User: How can a small helical binder grip a stretch of β-strands where nonpolar side chains lie among acids and bases? It has to cover the greasy patches without stranding a charge away from water. My target is peroxynitrite isomerase from Rothia, and my minibinder has 71 residues.

Target: MGVFFMLPAVPFTLQTAVLPRAVSERTGYCCTQDTKMEGMAIEIPTNLTPELVPFAWLLGTWEGTGTMWYEGQENTPFGQIITFEQDGLPFIEYRAESFLLDDEGQKLRPITVETGFWQIDRPLTDADGGFGIVPKDVVPAFADAASVETLRNADDGFSLLATIAHPGGISENYVGMVKGPVIRMQTGNLLRDDISHEYAGSVRLWGLVNGNLMWDWEVADAEGKLHKHASAELRKTSSMTGDSLGTSMFGSLDGEEPTGEPGSESTA

Starting binder: MSEEARELLEFALERGFVTEEEFEEAVEALESDPPDVDIYLLQFALEVKDNIAGNREAYEEFERLLDAALA

This is the structural model for those sequences.
Amino acid sequence: MGVFFMLPAVPFTLQTAVLPRAVSERTGYCCTQDTKMEGMAIEIPTNLTPELVPFAWLLGTWEGTGTMWYEGQENTPFGQIITFEQDGLPFIEYRAESFLLDDEGQKLRPITVETGFWQIDRPLTDADGGFGIVPKDVVPAFADAASVETLRNADDGFSLLATIAHPGGISENYVGMVKGPVIRMQTGNLLRDDISHEYAGSVRLWGLVNGNLMWDWEVADAEGKLHKHASAELRKTSSMTGDSLGTSMFGSLDGEEPTGEPGSESTA
Amino acid sequence: MSEEARELLEFALERGFVTEEEFEEAVEALESDPPDVDIYLLQFALEVKDNIAGNREAYEEFERLLDAALA
Repeated sequence: MGVFFMLPAVPFTLQTAVLPRAVSERTGYCCTQDTKMEGMAIEIPTNLTPELVPFAWLLGTWEGTGTMWYEGQENTPFGQIITFEQDGLPFIEYRAESFLLDDEGQKLRPITVETGFWQIDRPLTDADGGFGIVPKDVVPAFADAASVETLRNADDGFSLLATIAHPGGISENYVGMVKGPVIRMQTGNLLRDDISHEYAGSVRLWGLVNGNLMWDWEVADAEGKLHKHASAELRKTSSMTGDSLGTSMFGSLDGEEPTGEPGSESTA
Repeated sequence: MSEEARELLEFALERGFVTEEEFEEAVEALESDPPDVDIYLLQFALEVKDNIAGNREAYEEFERLLDAALA
């Protein structure tokens, strides 16, 4: 199952734009503790490091459905829960859980999980810990909006590094860019175990479309040509501060029972 | 809107990836000089790619047109 190819050098072009609304609408302060933004604002937790402000639109829990395209098989519908979490560190903890749906659109059984860490792609500093080790008595190099702005690239976005691990001995680093409410990224480095399925890399596009998170995932074949692998559309069900934003479709990652349906109670 | 962006939108309409209403909304949005054309085109691309049902030829042509429009 799945698509496995040589890792190609996939052409990657990101166009520039400033994201005036998601990042700069309120002067770019991530640490404004008393800001009230009634009815229109993204809630900003007080512990959000300035380096994650370009990703603030992702933070929270997203639930939805999509289709997987397997070679030699019909498209397979699936449900998905994605979390993007942070804890005051300069990286996002990413987890995506995908599962089969029953005839009523409810979670039937898991298919797969992928997980990793997303961050601005920048040189390491003395403030950055090694694996599992946090440097003692250091001050973050990018501690305010002005210092983070120096990381903006010539295309008017922020370079992105996303580490993603997959079951079956596959790990990869995606490189790309966040620009406003969109991310385009491709496999840069890939590690496979000898027992792993063949896999040559991917290109992924992510973005807010009418308030929902959409993504498209394309996998390279042995000749370096991209094929659609999967896509999905998800709505945000919990904010970055953990507040519920509506009825959960499938329940939380902590095992909460599903208590509502997206726009309908037809498939409980 | 640029000629490249119009070609992209017309391809999506001709191939049935967007409705005529969606096409007209996209044309109106791009002709109103949006703050960031590239962000809009990538959001549009997400919708179109969700509708390309396993058609490798259509997918490759859409990507080519998208890259030209983003230049």

Expert: The structures and binding outcomes discussed here are all computed, not measured. The starting design, our first running best, lays helix 3 across the target's strands, with helix 4 alongside.

User: Binder D67, on helix 4, grazes target R184. Tell me whether D67Y affects binding.

Expert: It seems to: predicted binding weakens sharply. The mutant has no reliable pose, so the contacts cannot explain why. Losing a negative charge near arginine could matter, as could the added bulk.

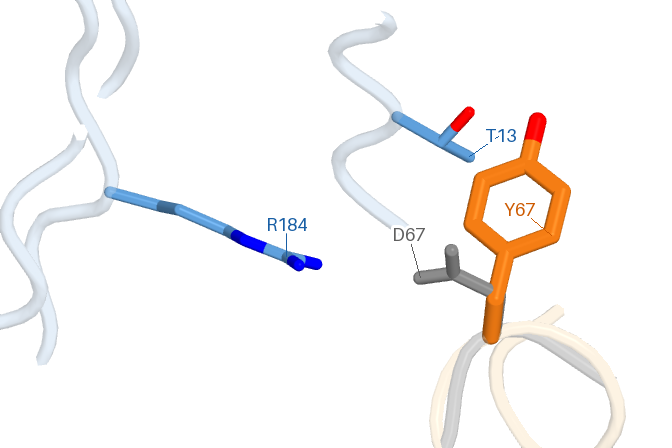
D67Y laid onto the earlier pose near target T13 and R184, with the old side chain gray, the new one orange and target residues blue. Here and below, any dashes link polar atoms that lie close in one sampled model; some don't hold up in repeat predictions, and the text doesn't count them.

User: Binder D36, in a loop, and D38, on helix 3, brush target K179, while I52 on that helix brushes target W69 and K228. Would the D36W, D38N, I52V mutant be predicted to bind weaker than the running best, or stronger?

Expert: Much weaker, by prediction, and its placement is uncertain. Removing two acids near a lysine may cost attraction, but none of the three substitutions can be blamed individually.

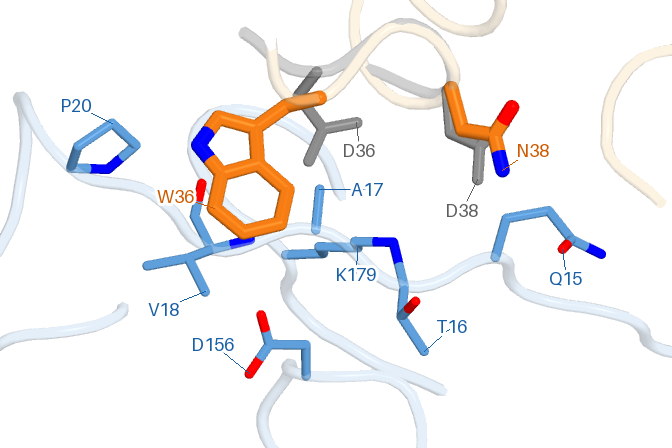
D36W and D38N laid onto the earlier pose, with target residues including D156 and K179.

User: Binder I39, on helix 3, rests against target K179, P181 and V182. Categorise the predicted effect of I39Y: affinity-enhancing, affinity-reducing, or affinity-neutral.

Expert: Strongly affinity-reducing, as modelled. No dependable binding arrangement emerges. Isoleucine presumably fits a compact nonpolar patch that cannot accommodate tyrosine's longer ring and hydroxyl.

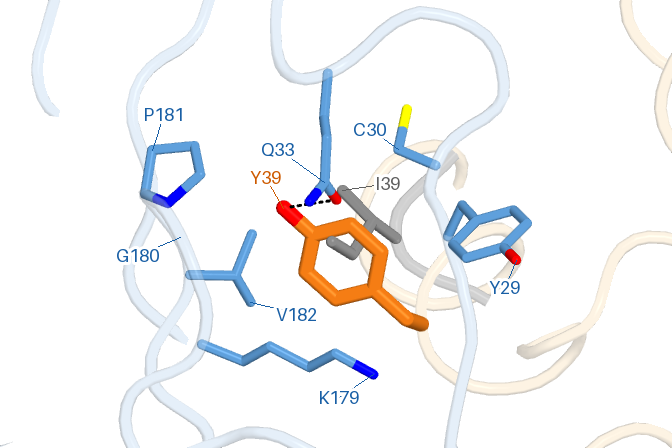
I39Y with target K179, G180, P181 and V182.

User: Binder A45 on helix 3 skims target L205, R56 on helix 4 skims target H227, and the terminal A71 has no steady partner. Should A45Y, R56F and A71L go into the affinity-maturation round together?

Expert: No; they are predicted to undermine binding severely. Y45 meets target L205 and hydrogen-bonds to D216, F56 lies against target W69, and L71 stays free. The pose shifts, giving binder E47 a hydrogen bond to target N210 but bringing binder E63 near the like-charged target D216. Binder K49 loses its salt bridge to target E218 and its backbone hydrogen bond with K228, and binder D50 leaves target M214. The new contacts apparently displace better ones, though no single substitution is isolated.

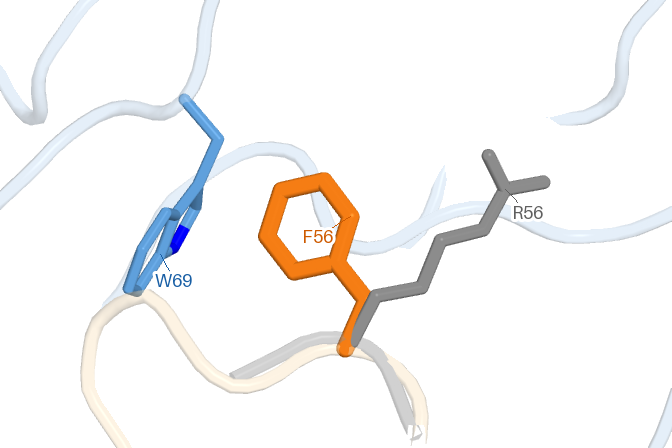
R56F beside target W69, with the old binder laid onto the new pose.

User: Binder E47, on helix 3, leans on target V209. Can you tell me how binding shifts, if at all, with E47I?

Expert: It shifts upward in the prediction, and this mutant becomes the running best. I47 rests on the same valine in an adjusted pose. A branched hydrocarbon probably suits that nonpolar neighbour better than a carboxylate, which is costly to take out of water.

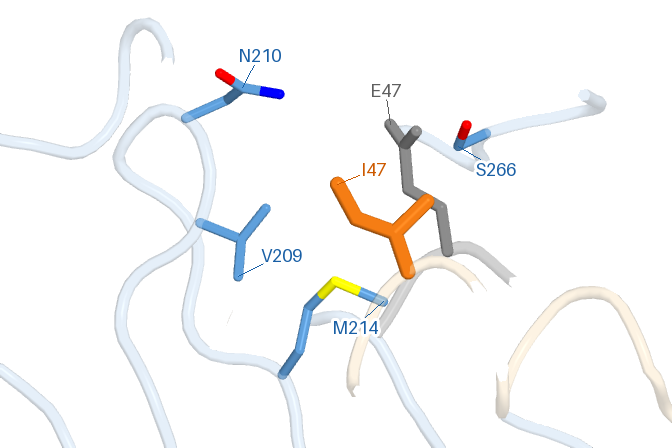
E47I with target V209, N210 and M214.

User: Binder E63, on helix 4, sits near another acid, target E218. Tell me whether E63N affects binding.

Expert: It seems to: modelled binding improves, so E63N joins E47I in the running best. The pose moves, and N63 hydrogen-bonds to target E218. The likely benefit is that a neutral amide donates a hydrogen bond where a carboxylate was repelled.

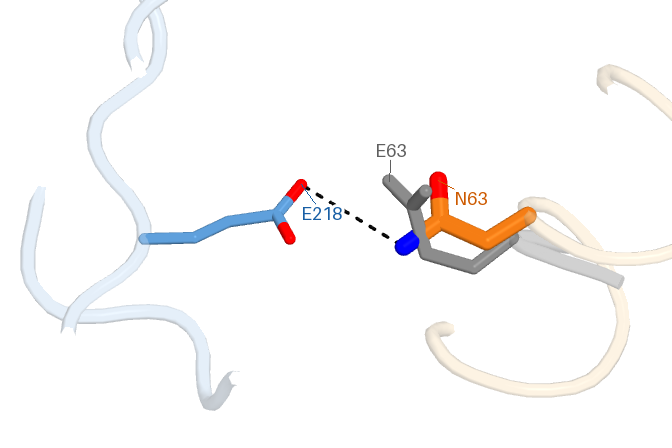
E63N beside target E218.

User: Binder D36, in its loop, now lies near the like-charged target D156. Would the D36N mutant be expected to bind weaker than the running best, or stronger?

Expert: Probably neither; the predictions are roughly equal, and the running best stays. N36 just reaches target K179 in a shifted pose. Any relief of repulsion seems too small to matter alone.

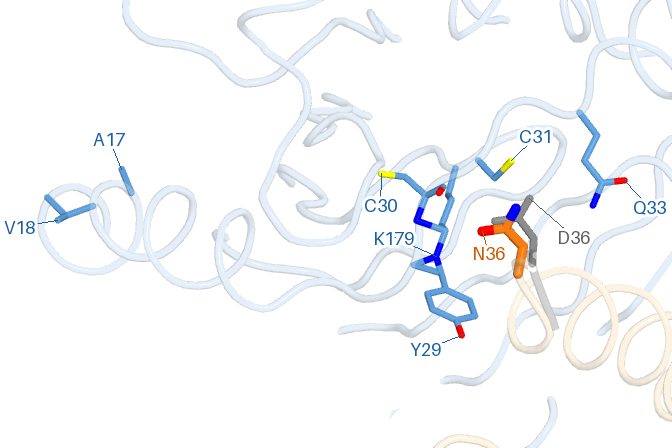
D36N with target residues including A17, V18 and K179.

User: Binder A53, a loop residue, lightly touches target W69 and K228. Categorise the modelled effect of A53G: affinity-enhancing, affinity-reducing, or affinity-neutral.

Expert: Affinity-neutral, as computed, so it is not adopted here. The pose shifts, but G53 keeps both faint contacts, suggesting that the methyl group contributes little.

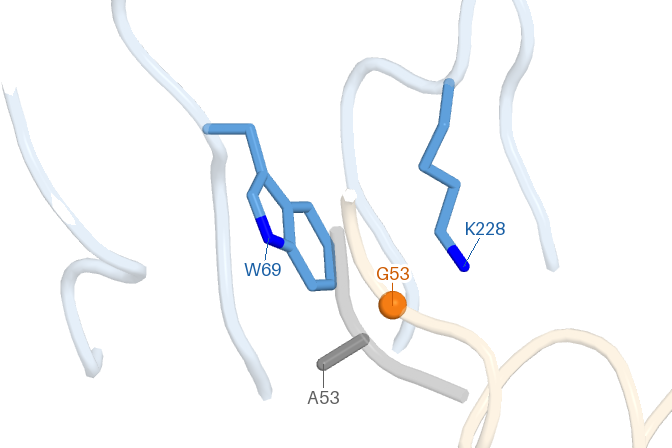
A53G with target W69 and K228.

User: Binder L46, on helix 3, nestles among target L205, G207, V209, M214 and W215. Should L46D go into the maturation round?

Expert: No; it is expected to undermine binding badly, and no trustworthy pose is found. Aspartate is shorter than leucine and charged, so it would probably leave this hydrophobic patch underfilled while burying a carboxylate.

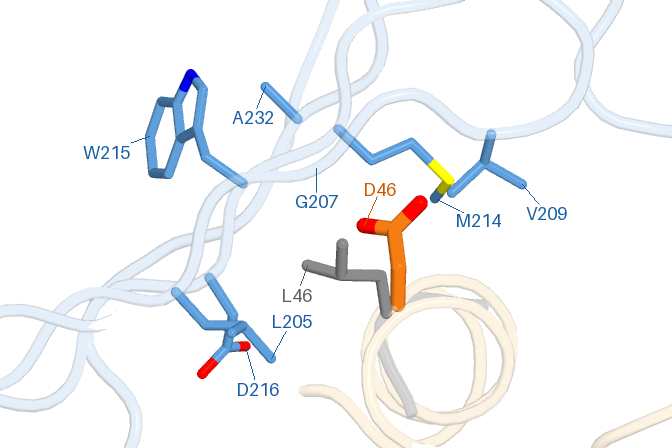
L46D laid onto the earlier pose among target L205, G207, V209, M214 and W215.

User: Binder loop residues D33 and P34 have no lasting target contact. D50, on helix 3, touches target M214, hydrogen-bonds to S231 and sits near the acidic E233. How does binding shift, if at all, with D33N, P34H and D50S?

Expert: It shifts far downward in the prediction. The binder takes a different pose, and none of the new residues holds onto the target. Serine may be too short to replace D50's contacts, although the loop substitutions could contribute too.

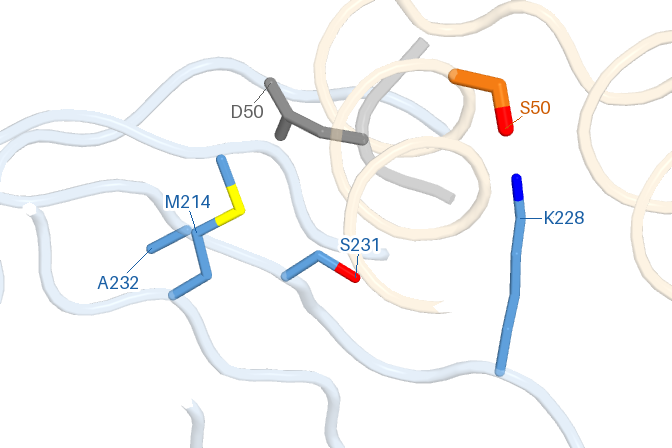
D50S with target M214, K228, S231 and A232.

User: Binder L42, on helix 3, lies against target F12, V182, R184 and L205. Tell me whether L42F affects binding.

Expert: It doesn't appear to in the prediction, so leucine stays. In a shifted pose, F42 keeps target V182, R184 and L205 but loses F12. This patch seems to accept either hydrophobic side chain without rewarding the larger one.

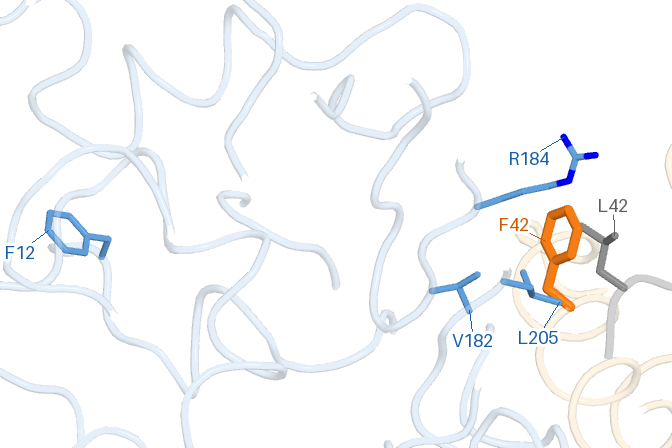
L42F with target F12, V182, R184 and L205.

User: Binder L30, on helix 2, makes no steady contact with the target. Is the L30V mutant predicted to bind weaker or stronger?

Expert: Probably neither; computed binding is about equal, and the running best is unchanged. The pose moves, but V30 also stays off the interface, which may be why the smaller side chain is tolerated.

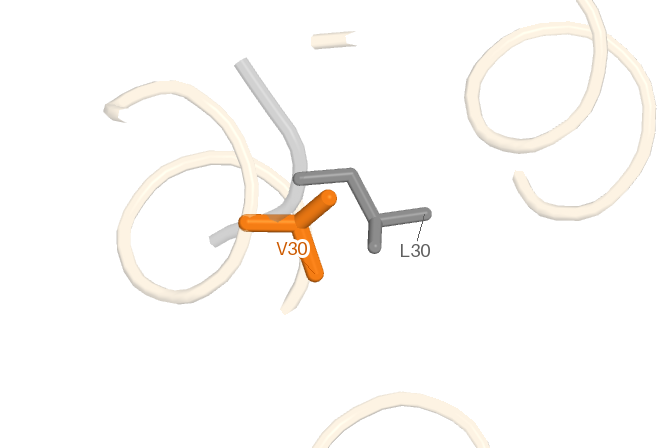
L30V, with no target residue close enough to draw.

User: Binder D50 contacts target M214 and S231, near E233. On helix 4, binder R56 forms a salt bridge with target E71 and a hydrogen bond to H227, while binder L70 grazes target V10 and R184. Categorise D50A, R56G and L70K together: enhancing, reducing, or neutral.

Expert: Heavily affinity-reducing, by prediction. The binder sits differently, and all three positions lose touch with the target. Lost polar contacts are a plausible cause, and glycine may also loosen helix 4. Both mutants that replace D50 fare very poorly, but neither changes it alone.

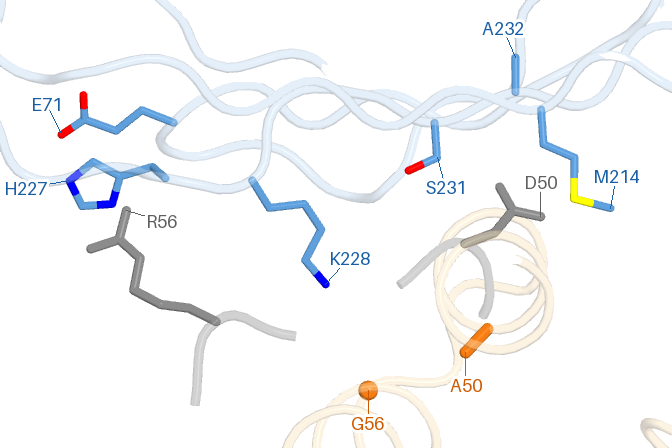
D50A and R56G with target residues including E71, M214, H227 and S231.

User: Binder E22, on helix 2, has no regular target partner. Should E22Q go into the maturation round?

Expert: Optional; predicted binding seems unaffected, and the running best stays. Q22 finds no partner either, despite a shift in pose, so this charge probably matters little by itself.

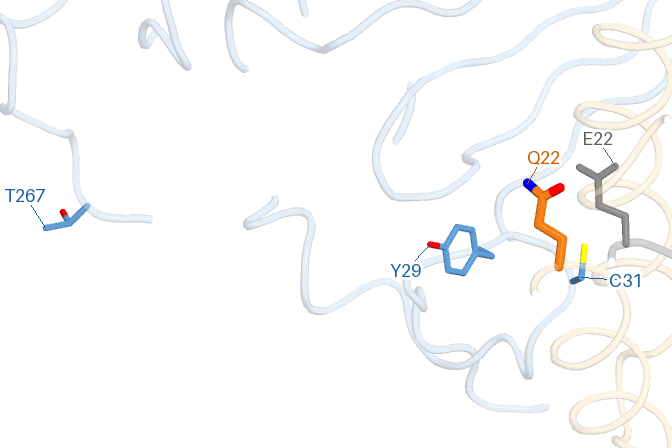
E22Q with target Y29, C31 and T267.

User: In the running best, E22 remains off the interface, D36 is near target D156, and A53 brushes target W69 and K228. How does binding shift, if at all, with E22Q, D36N and A53G combined?

Expert: It shifts upward, as modelled, and all three enter the running best. Q22 remains free, N36 grazes target P11, and G53 keeps its light contacts. As the pose adjusts, binder Q43 loses its packing against target V209. These contacts do not explain the gain. Each substitution looks neutral alone, so small effects, perhaps including reduced negative charge, may add up.

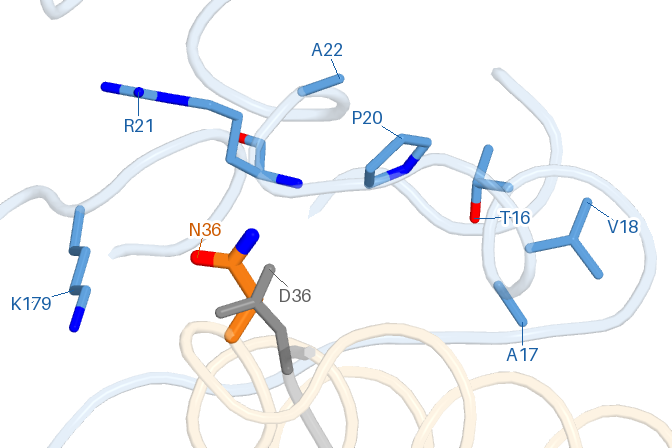
D36N in the combined mutant, with target residues including V18, P20 and K179.

User: Binder L66, on helix 4, has no persistent target contact. Tell me whether L66Y affects binding.

Expert: It seems to: predicted binding weakens. Y66 makes no steady contact either, but the pose shifts, with binder Q43 gaining target V182 and binder I39 losing target A9. The cause may be indirect, such as a larger ring disturbing how the binder's helices fit together.

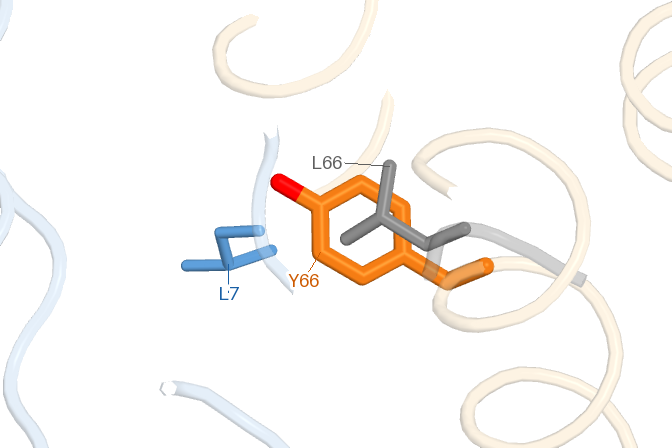
L66Y with target L7.

User: Binder Y59, on helix 4, hydrogen-bonds to target D216 and E218 and rests against E218 and K228. Would the Y59E mutant be expected to bind weaker than the running best, or stronger?

Expert: Weaker, the prediction suggests. E59 still lies against target E218 and K228 in a shifted pose, but the hydrogen bonds are gone. A carboxylate now faces both target acids, and probably repels them.

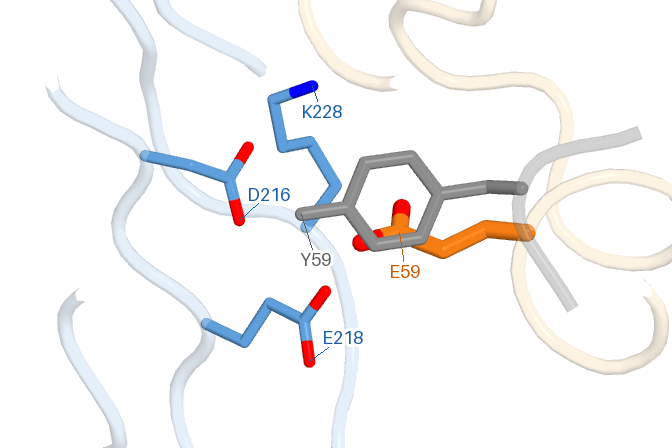
Y59E with target D216, E218 and K228.

User: Which design ranks best overall, and what does this target want from a binder?

Expert: The best carries E22Q, D36N, E47I, A53G and E63N, and is predicted to bind far better than the start, with a confidently modelled interface.

Its sequence: MSEEARELLEFALERGFVTEEQFEEAVEALESDPPNVDIYLLQFALIVKDNIGGNREAYEEFNRLLDAALA

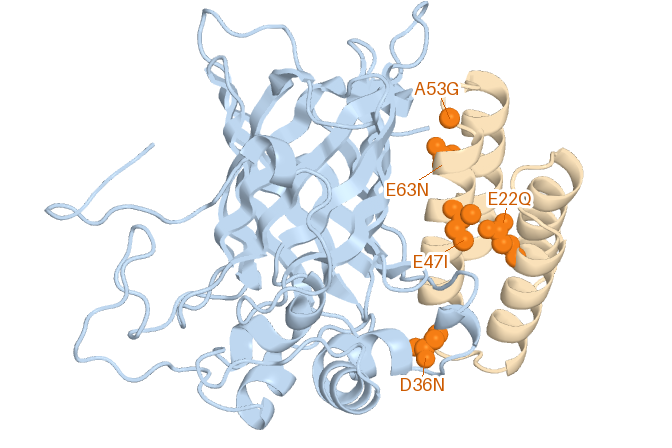
The whole final complex, with the target pale blue, the binder pale orange and side chains that differ from the start as orange spheres.

The predictions favor a nonpolar face on binder helix 3: I39 against target P181 and K179, leucine or phenylalanine at 42 against target V182 and L205, L46 in the patch around target M214 and W215, and I47 on target V209.

Around that face they favor matched polar groups. Binder K49, Y59 and N63 offer a positive charge or hydrogen-bond donors to the target's acidic D216 and E218 patch. Binder Q43 hydrogen-bonds to the backbone of target L208, and binder D50 and R56 to target S231 and H227, respectively. Binder D38 and E60 form salt bridges with target K179 and K225. Among these polar positions, only 59 and 63 are tested singly.

The predictions argue against aspartate at binder position 46, acids at 47, 59 or 63, and tyrosine at 39, 66 or 67. They also disfavor combinations that give up the polar contacts of binder K49, D50 or R56, even when new packing appears elsewhere.